# Side-chain swaps in a nanobody against a zona occludens toxin domain protein

The nanobody covered a surface of helices, strands and loops formed by both ends of its target, a zona occludens toxin N-terminal domain-containing protein from Eubacteriaceae. All structures and binding effects described here were computed, not measured.

Target: MISLICGENGTGKTKKIIEFANNALKTSKGQIVFIDIRGNSFSNLNREIRFINVKEFSVKGREKFLGFIKGLVAENYDIDKIYVDNLLDITNSTIYDLELIFQDLKEIEDKYQVHFVFSINCNREYLRDFIEENIVSII

Starting nanobody: QVQLVESGGGLVRTGGSLRLSCAASGSTLDILATKWYRQAPGLQREWIATILDDGSVNYASSVEGRFTGSRENEETVYLYLNNLEPEDTAVYYCEVIELQDLKSYWGQGTQVTVSS

Computed backbone of the complex, before any changes:
């Protein structure tokens, strides 16, 4: 199940997704991974969470991100949840591009039993049904 | 330990209305969002509406203007189904997303049947 946290820049999306990741440790049946591109989330994450700054690996763009995720889950079968801050920045995508990305990610969720939680920069205007159905929080 | 119960379904004529409810019970549960889905026989489950914790509601385009969601309290939401058509015949489900870890809980569903 893909879960989206939507909000404009400066609304506290990063704080909220960090809070969700830390809280998930209470009930997780496996490892929790947190991915960002800016690198400033590490100090606020519980030490049990695996932090990855994808900028260190030059992972930017849809294809590189999807390949990175596939490699990650293929190497580590114990991953329960993957949190990704600023998904649109990492994938170099607009909100309209997300449908294709989500098709691939839903296949990964089903095959590996992994749950994705994303933050995206969005305004509160009308979104396509595909995107809106995955929204769990608007900040 | 969380129990979700949908209710309010039934048989109604075309043009009629129903009020569905989704009630959560159990230990203290902070609800982030409640989502409504429906599934007609032989079809995939369809997202209908999301009621967020601040009471705001997002609707699928297929039902916008006819269906209205509202939050009664922390445990209960409603979905008002207006101007019903035979194509709205389905089992209606609620999904609750827990605030703490985004865990999902599902109800058993309530049948809505719209006759000509």
């Amino acid at each position: 199940m893909i879960s989206l946290i939507c909000g404009e820049n400066g609304t506290g999306k990063t704080k909220k997704i960090i809070e969700f990741a830390n809280n998930a440790l209470k009930t997780s049946k496996g490892q929790i991974v947190f991915i960002d591109i800016r690198g400033n989330s590490f100090s606020n994450l519980n030490r049990e969470i695996r932090f990855i700054n994808v900028k260190e690996f030059s992972v930017k763009g849809r294809e590189k991100f999807l390949g990175f995720i596939k490699g990650l889950v293929a190497e580590n079968y114990d991953i329960d949840k993957i949190y990704v801050d600023n998904l649109l920045d990492i994938t170099n995508s607009t909100i309209y591009d997300l449908e294709l990305i989500f098709q691939d990610l839903k296949e990964i969720e089903d095959k590996y039993q992994v749950h994705f939680v994303f933050s995206i920069n969005c305004n509160r205007e009308y979104l396509r049904d595909f995107i809106e159905e995955n929204i769990v929080s608007i900040i | 330990q969380v129990q979700l119960v949908e209710s309010g379904g039934g048989l109604v004529r075309t043009g009629g209305s129903l009020r569905l409810s989704c009630a959560a019970s159990g230990s203290t549960l902070d609800i982030l969002a409640t989502k409504w889905y429906r599934q007609a026989p032989g079809l995939q489950r369809e997202w209908i509406a999301t009621i967020l914790d601040d009471g705001s509601v997002n609707y699928a385009s297929s039902v916008e203007g006819r269906f209205t969601g509202s939050r009664e309290n922390e445990e209960t939401v409603y979905l008002y189904l207006n101007n019903l058509e035979p194509e709205d015949t389905a089992v209606y489900y609620c999904e609750v997303i827990e605030l703490q870890d985004l865990k999902s809980y599902w109800g058993q569903g309530t049948q809505v049947t719209v006759s000509s």

Residues are numbered sequentially along each chain, without an antibody numbering scheme. Each variant was built from and compared with the working design, the best binder up to that point.

## D101→T

The D101→T variant was predicted to engage the target less strongly than the starting design. In CDR3, the aspartate had rested against target A24 and hydrogen-bonded to T27 and, through its backbone, K81. Threonine only leaned on T27, and binder I97 and L102 lost contacts with target V136 and F20, respectively.

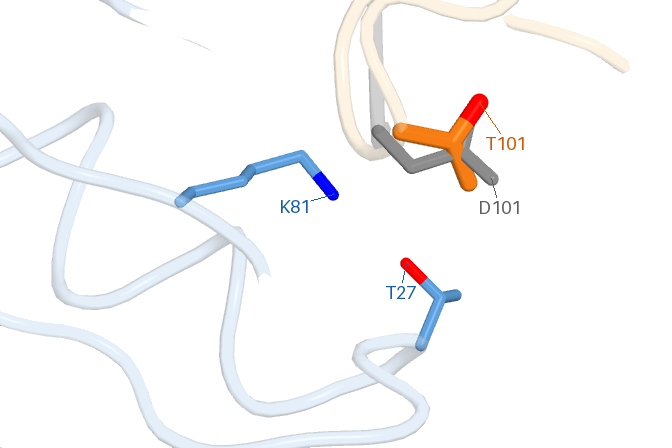
D101→T near target T27 and K81, with the old binder laid onto the new pose (old side chain gray, new orange, target blue). In every panel, a dashed line is a polar contact in that particular model; a bond that most other predictions lack is treated as absent in the text.

## I97→L

The I97→L variant was predicted to bind less avidly than the working design. This CDR3 side chain moved from target V136 to M1. Binder Y37 and Q100 gained contacts, but D101 lost its hold on target A24 and T27, and L102 left F20, perhaps the greater cost.

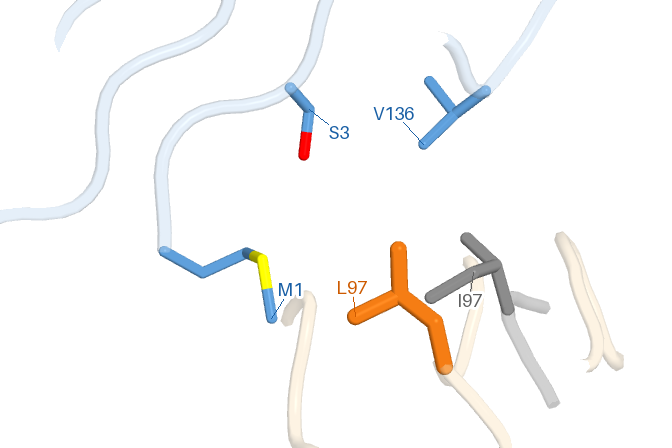
I97→L with target M1, S3 and V136.

## Y59→R/Q100→Y

Y59→R/Q100→Y improved predicted binding and gave a new working design. CDR2 position 59 only grazed target D129 and E132, before and after. In CDR3, a loosely placed glutamine became a tyrosine that lay against target E19, F20 and N23 and hydrogen-bonded to E19, although binder I97 and D101 lost contacts. The ring and hydroxyl plausibly suited this partly polar helix face, but neither swap was tested alone.

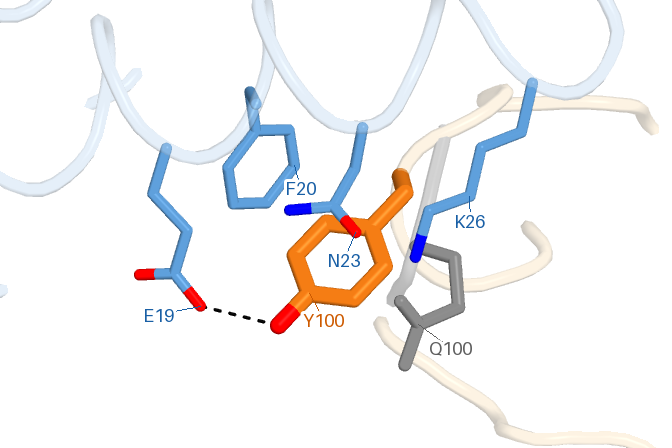
Q100→Y with target E19, F20, N23 and K26.

## L52→Q/Y100→Q

Bearing L52→Q/Y100→Q, the binder was predicted to bind far less strongly. CDR2 position 52 traded nonpolar contact with target V136 and I138 for a hydrogen bond to the I138 backbone. Q100 reached target N23 and K26 but left E19 and F20. Binder I97 and D101 recovered their earlier contacts, apparently without making up for the two swaps.

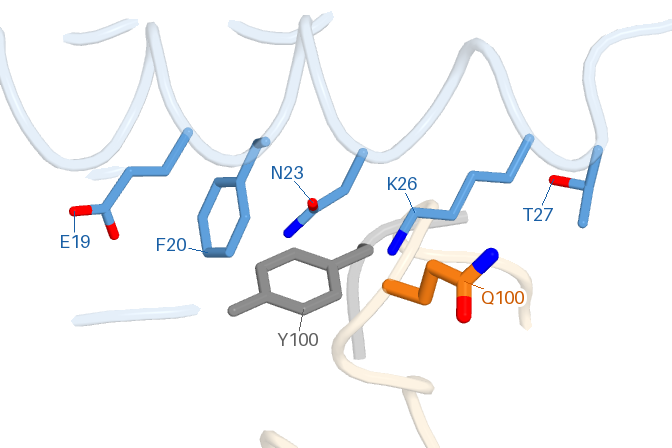
Y100→Q with target E19, F20, N23, K26 and T27.

## N58→L

N58→L was expected to improve binding and was carried forward. The CDR2 asparagine had only skirted target R124, E132, I135 and I138, whereas leucine settled against both isoleucines. Covering these nonpolar side chains with another hydrocarbon probably accounted for the gain.

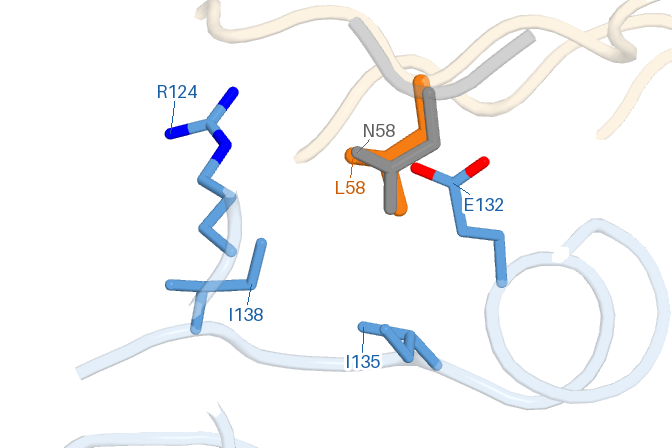
N58→L with target R124, E132, I135 and I138.

## L58→F

Following L58→F, the modelled complex was less stable. Phenylalanine kept target I135 and I138 and added E132, and binder T50 and L52 also gained contacts. However, binder L102 lost target F20. The larger ring may have improved the local fit at the expense of CDR3.

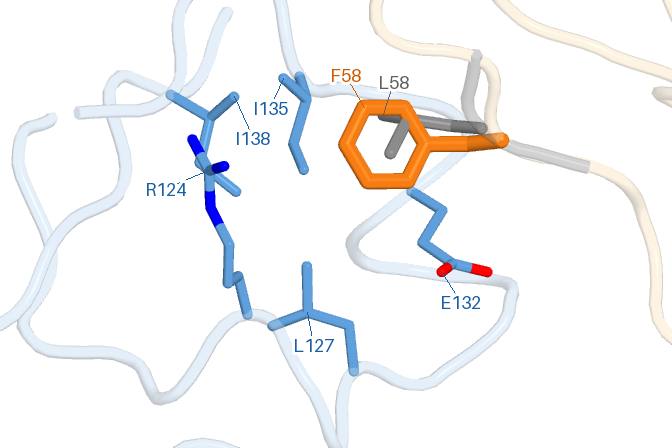
L58→F with target R124, L127, E132, I135 and I138.

## L52→D

The L52→D variant was predicted to engage the target far less strongly than the working design. Aspartate scarcely reached target V136 and I138, which leucine had covered, and a carboxylate is a poor partner for such hydrophobic residues. The disturbance seemed to spread: binder A33 gained target V136, but W47 lost D129 and Y100 lost E19.

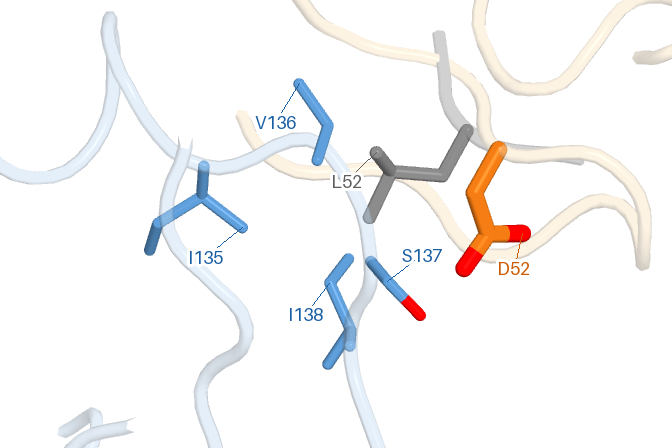
L52→D with target I135, V136, S137 and I138.

## L102→A/S104→T

The L102→A/S104→T variant was expected to bind far less avidly. In CDR3, leucine had nestled against target F20, H115 and V117, while alanine merely brushed S3 and H115. Position 104 lost only a faint contact with target M1. Removing the leucine's bulk was the likelier cause, though the swaps were not separated.

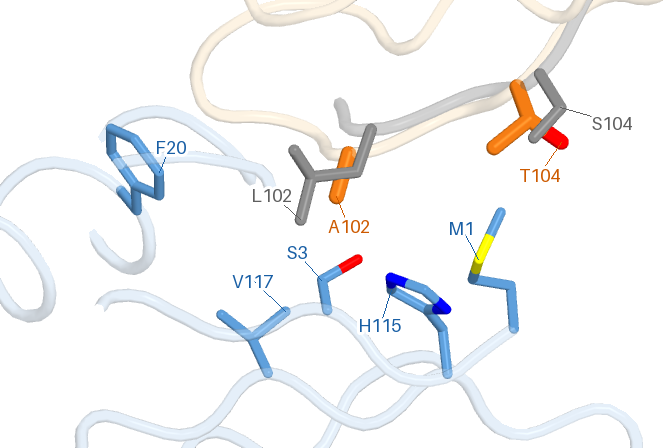
L102→A/S104→T with target M1, S3, F20, H115 and V117.

## L99→F

L99→F left predicted binding about where it was and was not adopted. Phenylalanine at this CDR3 position lay against target F20, which leucine had only grazed. The added contact brought no evident benefit.

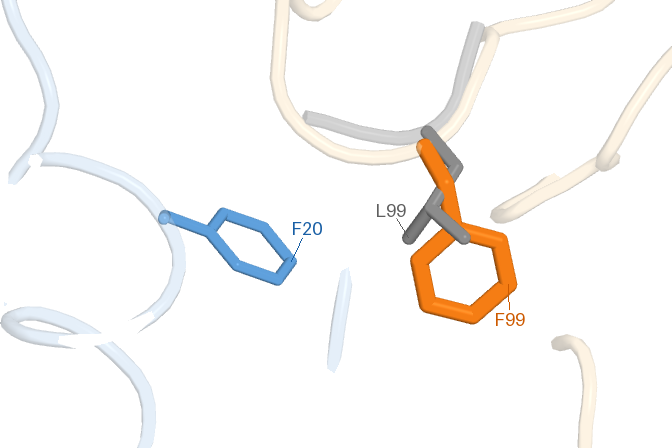
L99→F with target F20.

## L102→R

Bearing L102→R, the binder was predicted to bind far less strongly. No reliable arrangement of the complex emerged, so the arginine's contacts were unknown. A long, charged side chain presumably suited the largely nonpolar site around target F20, H115 and V117 much less well than leucine.

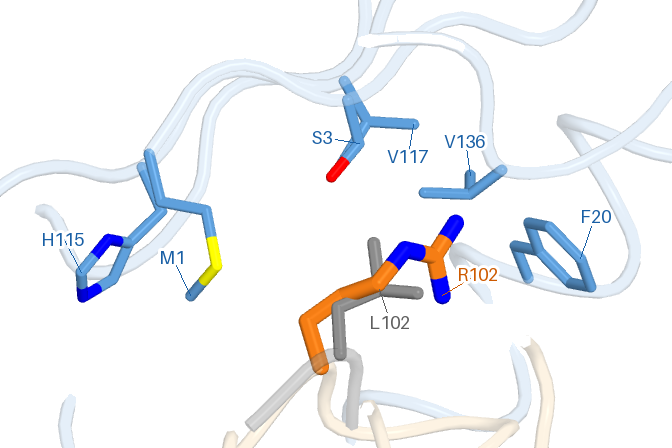
L102→R with target M1, S3, F20, H115, V117 and V136.

## I97→L in the Y59→R/Q100→Y/N58→L background

I97→L was now expected to leave binding roughly as it was, and isoleucine stayed. Leucine only skimmed target M1 and V136, where isoleucine had rested on M1. Binder L102 shifted from target F20, H115 and V117 to M1. The contacts did not explain why this was tolerated, but the same swap evidently could fare differently in different backgrounds.

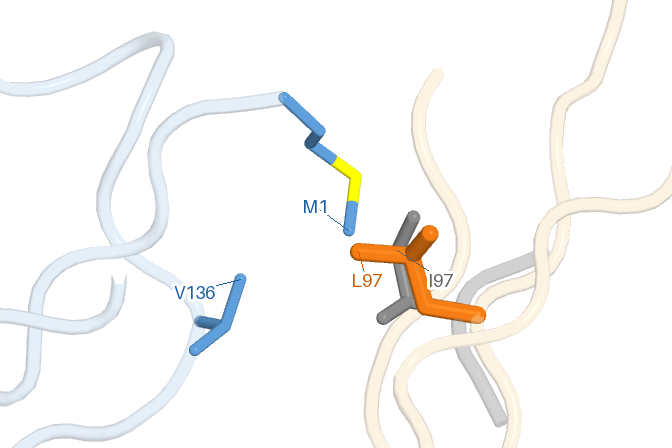
I97→L with target M1 and V136.

## I97→W

Following I97→W, the modelled complex was far less stable. Tryptophan kept target M1 and added V136, but binder Y100 lost its hydrogen bond to E19 and its seat against E19 and F20. The bulky indole may have pushed CDR3 out of position.

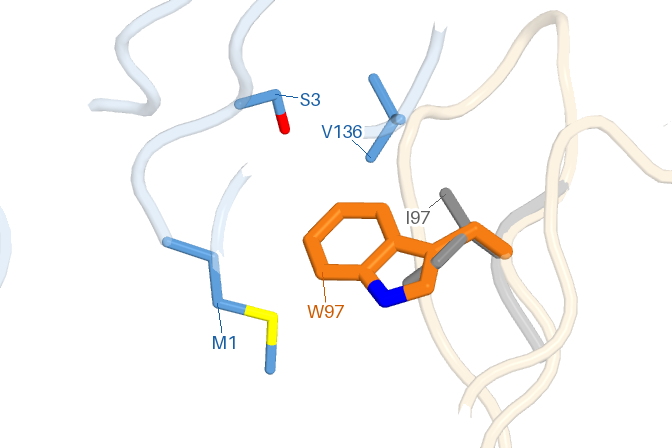
I97→W with target M1, S3 and V136.

## D101→W

The D101→W variant was predicted to engage the target far less strongly. The aspartate by then made only marginal contact with target T27 and K81. Tryptophan lay against T27, hydrogen-bonded to it and made a backbone hydrogen bond to K81. Yet binder Y100 again came away from target E19 and F20, suggesting that the loop could not satisfy both neighbors.

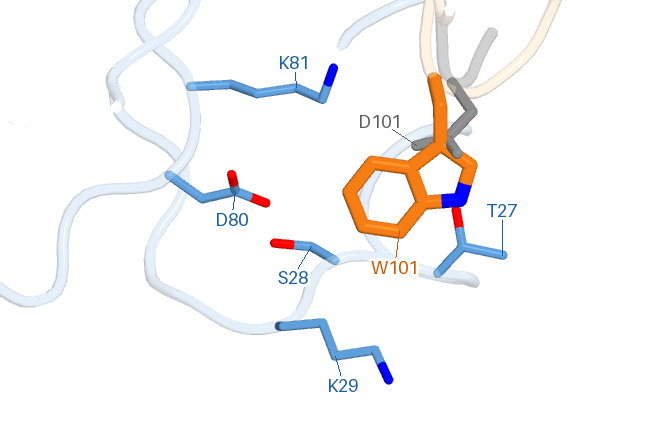
D101→W with target T27, S28, K29, D80 and K81.

## L32→E

The L32→E variant was predicted to bind far less avidly. In CDR1, glutamate kept the leucine's contacts with target F20 and V136 and added a hydrogen bond to S137, while binder L102 gained V136. The contacts alone did not explain the decline, but stripping water from a carboxylate beside nonpolar residues may have been costly.

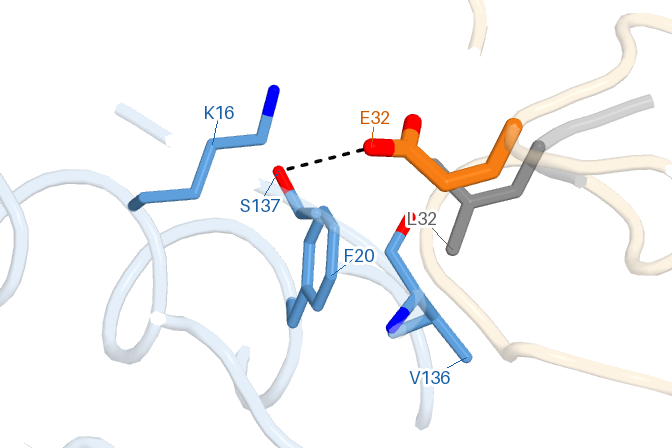
L32→E with target K16, F20, V136 and S137.

## L52→V/D101→E

L52→V/D101→E greatly impaired predicted binding. The shorter valine hardly reached target V136 and I138, although binder A33 gained V136. Glutamate rested on target T27 and hydrogen-bonded to it, while binder Y100 lost E19 and F20, as it had beside W101. Either swap could have contributed.

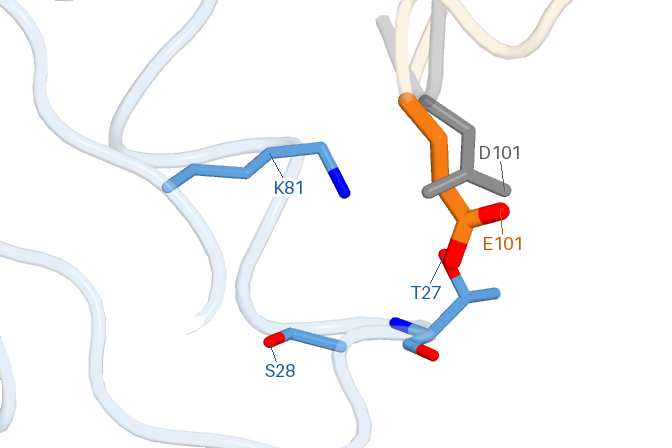
D101→E with target T27, S28 and K81.

## D101→S

Bearing D101→S, the binder was predicted to bind more strongly, and it became the working design. Marginal contacts with target T27 and K81 gave way to a backbone hydrogen bond to K81. Binder Y100 kept its contacts, though L102 lost target V117. A small, unbranched side chain may have let the loop settle in a way that threonine and the larger residues did not.

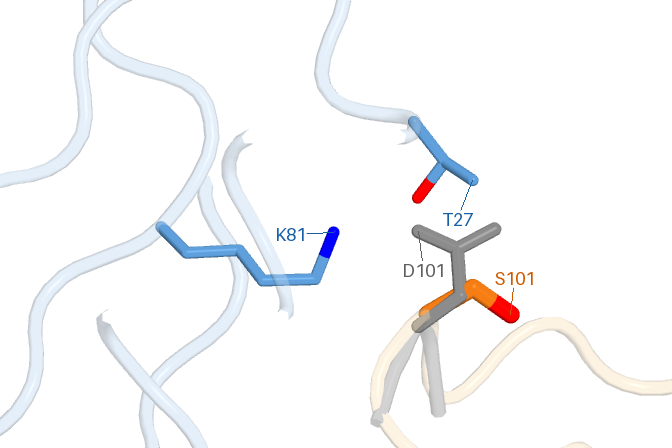
D101→S with target T27 and K81.

## L52→T/Y100→D

L52→T/Y100→D was expected to weaken binding greatly. Threonine kept target I138 but lost V136. Aspartate lay against target N23 and hydrogen-bonded to it, but gave up F20 and E19, whose negative charge may have repelled it. Binder A33 and L102 each gained contact, yet both swaps removed nonpolar surface, and their effects could not be separated.

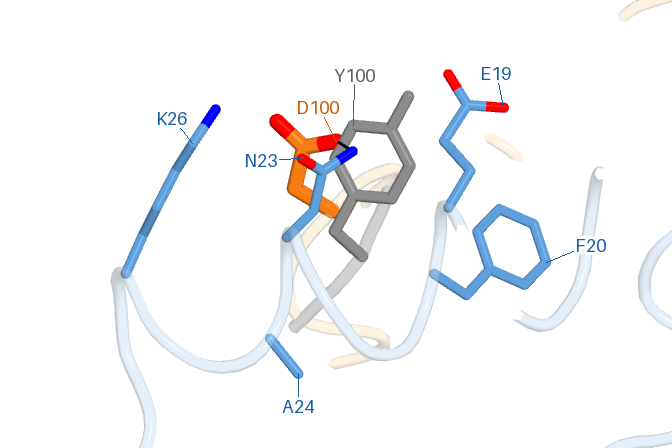
Y100→D with target E19, F20, N23, A24 and K26.

## The resulting design

The best design carried N58→L/Y59→R/Q100→Y/D101→S. It was predicted to bind far better than the starting nanobody, with a confidently modelled interface.

Final nanobody: QVQLVESGGGLVRTGGSLRLSCAASGSTLDILATKWYRQAPGLQREWIATILDDGSVLRASSVEGRFTGSRENEETVYLYLNNLEPEDTAVYYCEVIELYSLKSYWGQGTQVTVSS

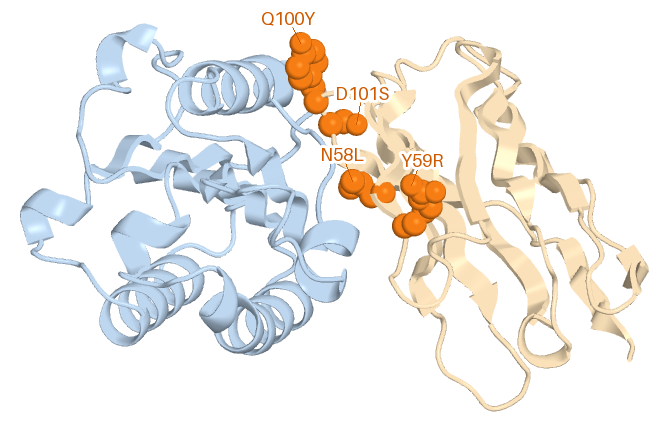
The final complex, with the target pale blue, the binder pale orange and side chains differing from the start as orange spheres.

## What this target wanted from a binder

The predictions favored leucines over the target's nonpolar patches: binder L32 on F20 and V136, L52 on V136 and I138, L58 on I135 and I138, and L102 on F20. In CDR3 they favored tyrosine at 100, against target E19, F20 and N23, although it was never tested in isolation. Beside it they favored a small serine at 101, whose backbone bonded to target K81.

Binder K35, W47 and S61 were never varied. They held the target's acidic helix, K35 bonding to the E133 backbone, W47 covering D129, E132 and E133, and S61 bonding to D129.

The predictions argued against charge at binder positions 32, 52 and 102, and against large aromatic rings at 58, 97 and 101. Shortening L52 or L102 also looked unfavorable, though only in paired swaps. An extra contact or hydrogen bond was no assurance of better predicted binding, particularly when Y100 lost its place on the target.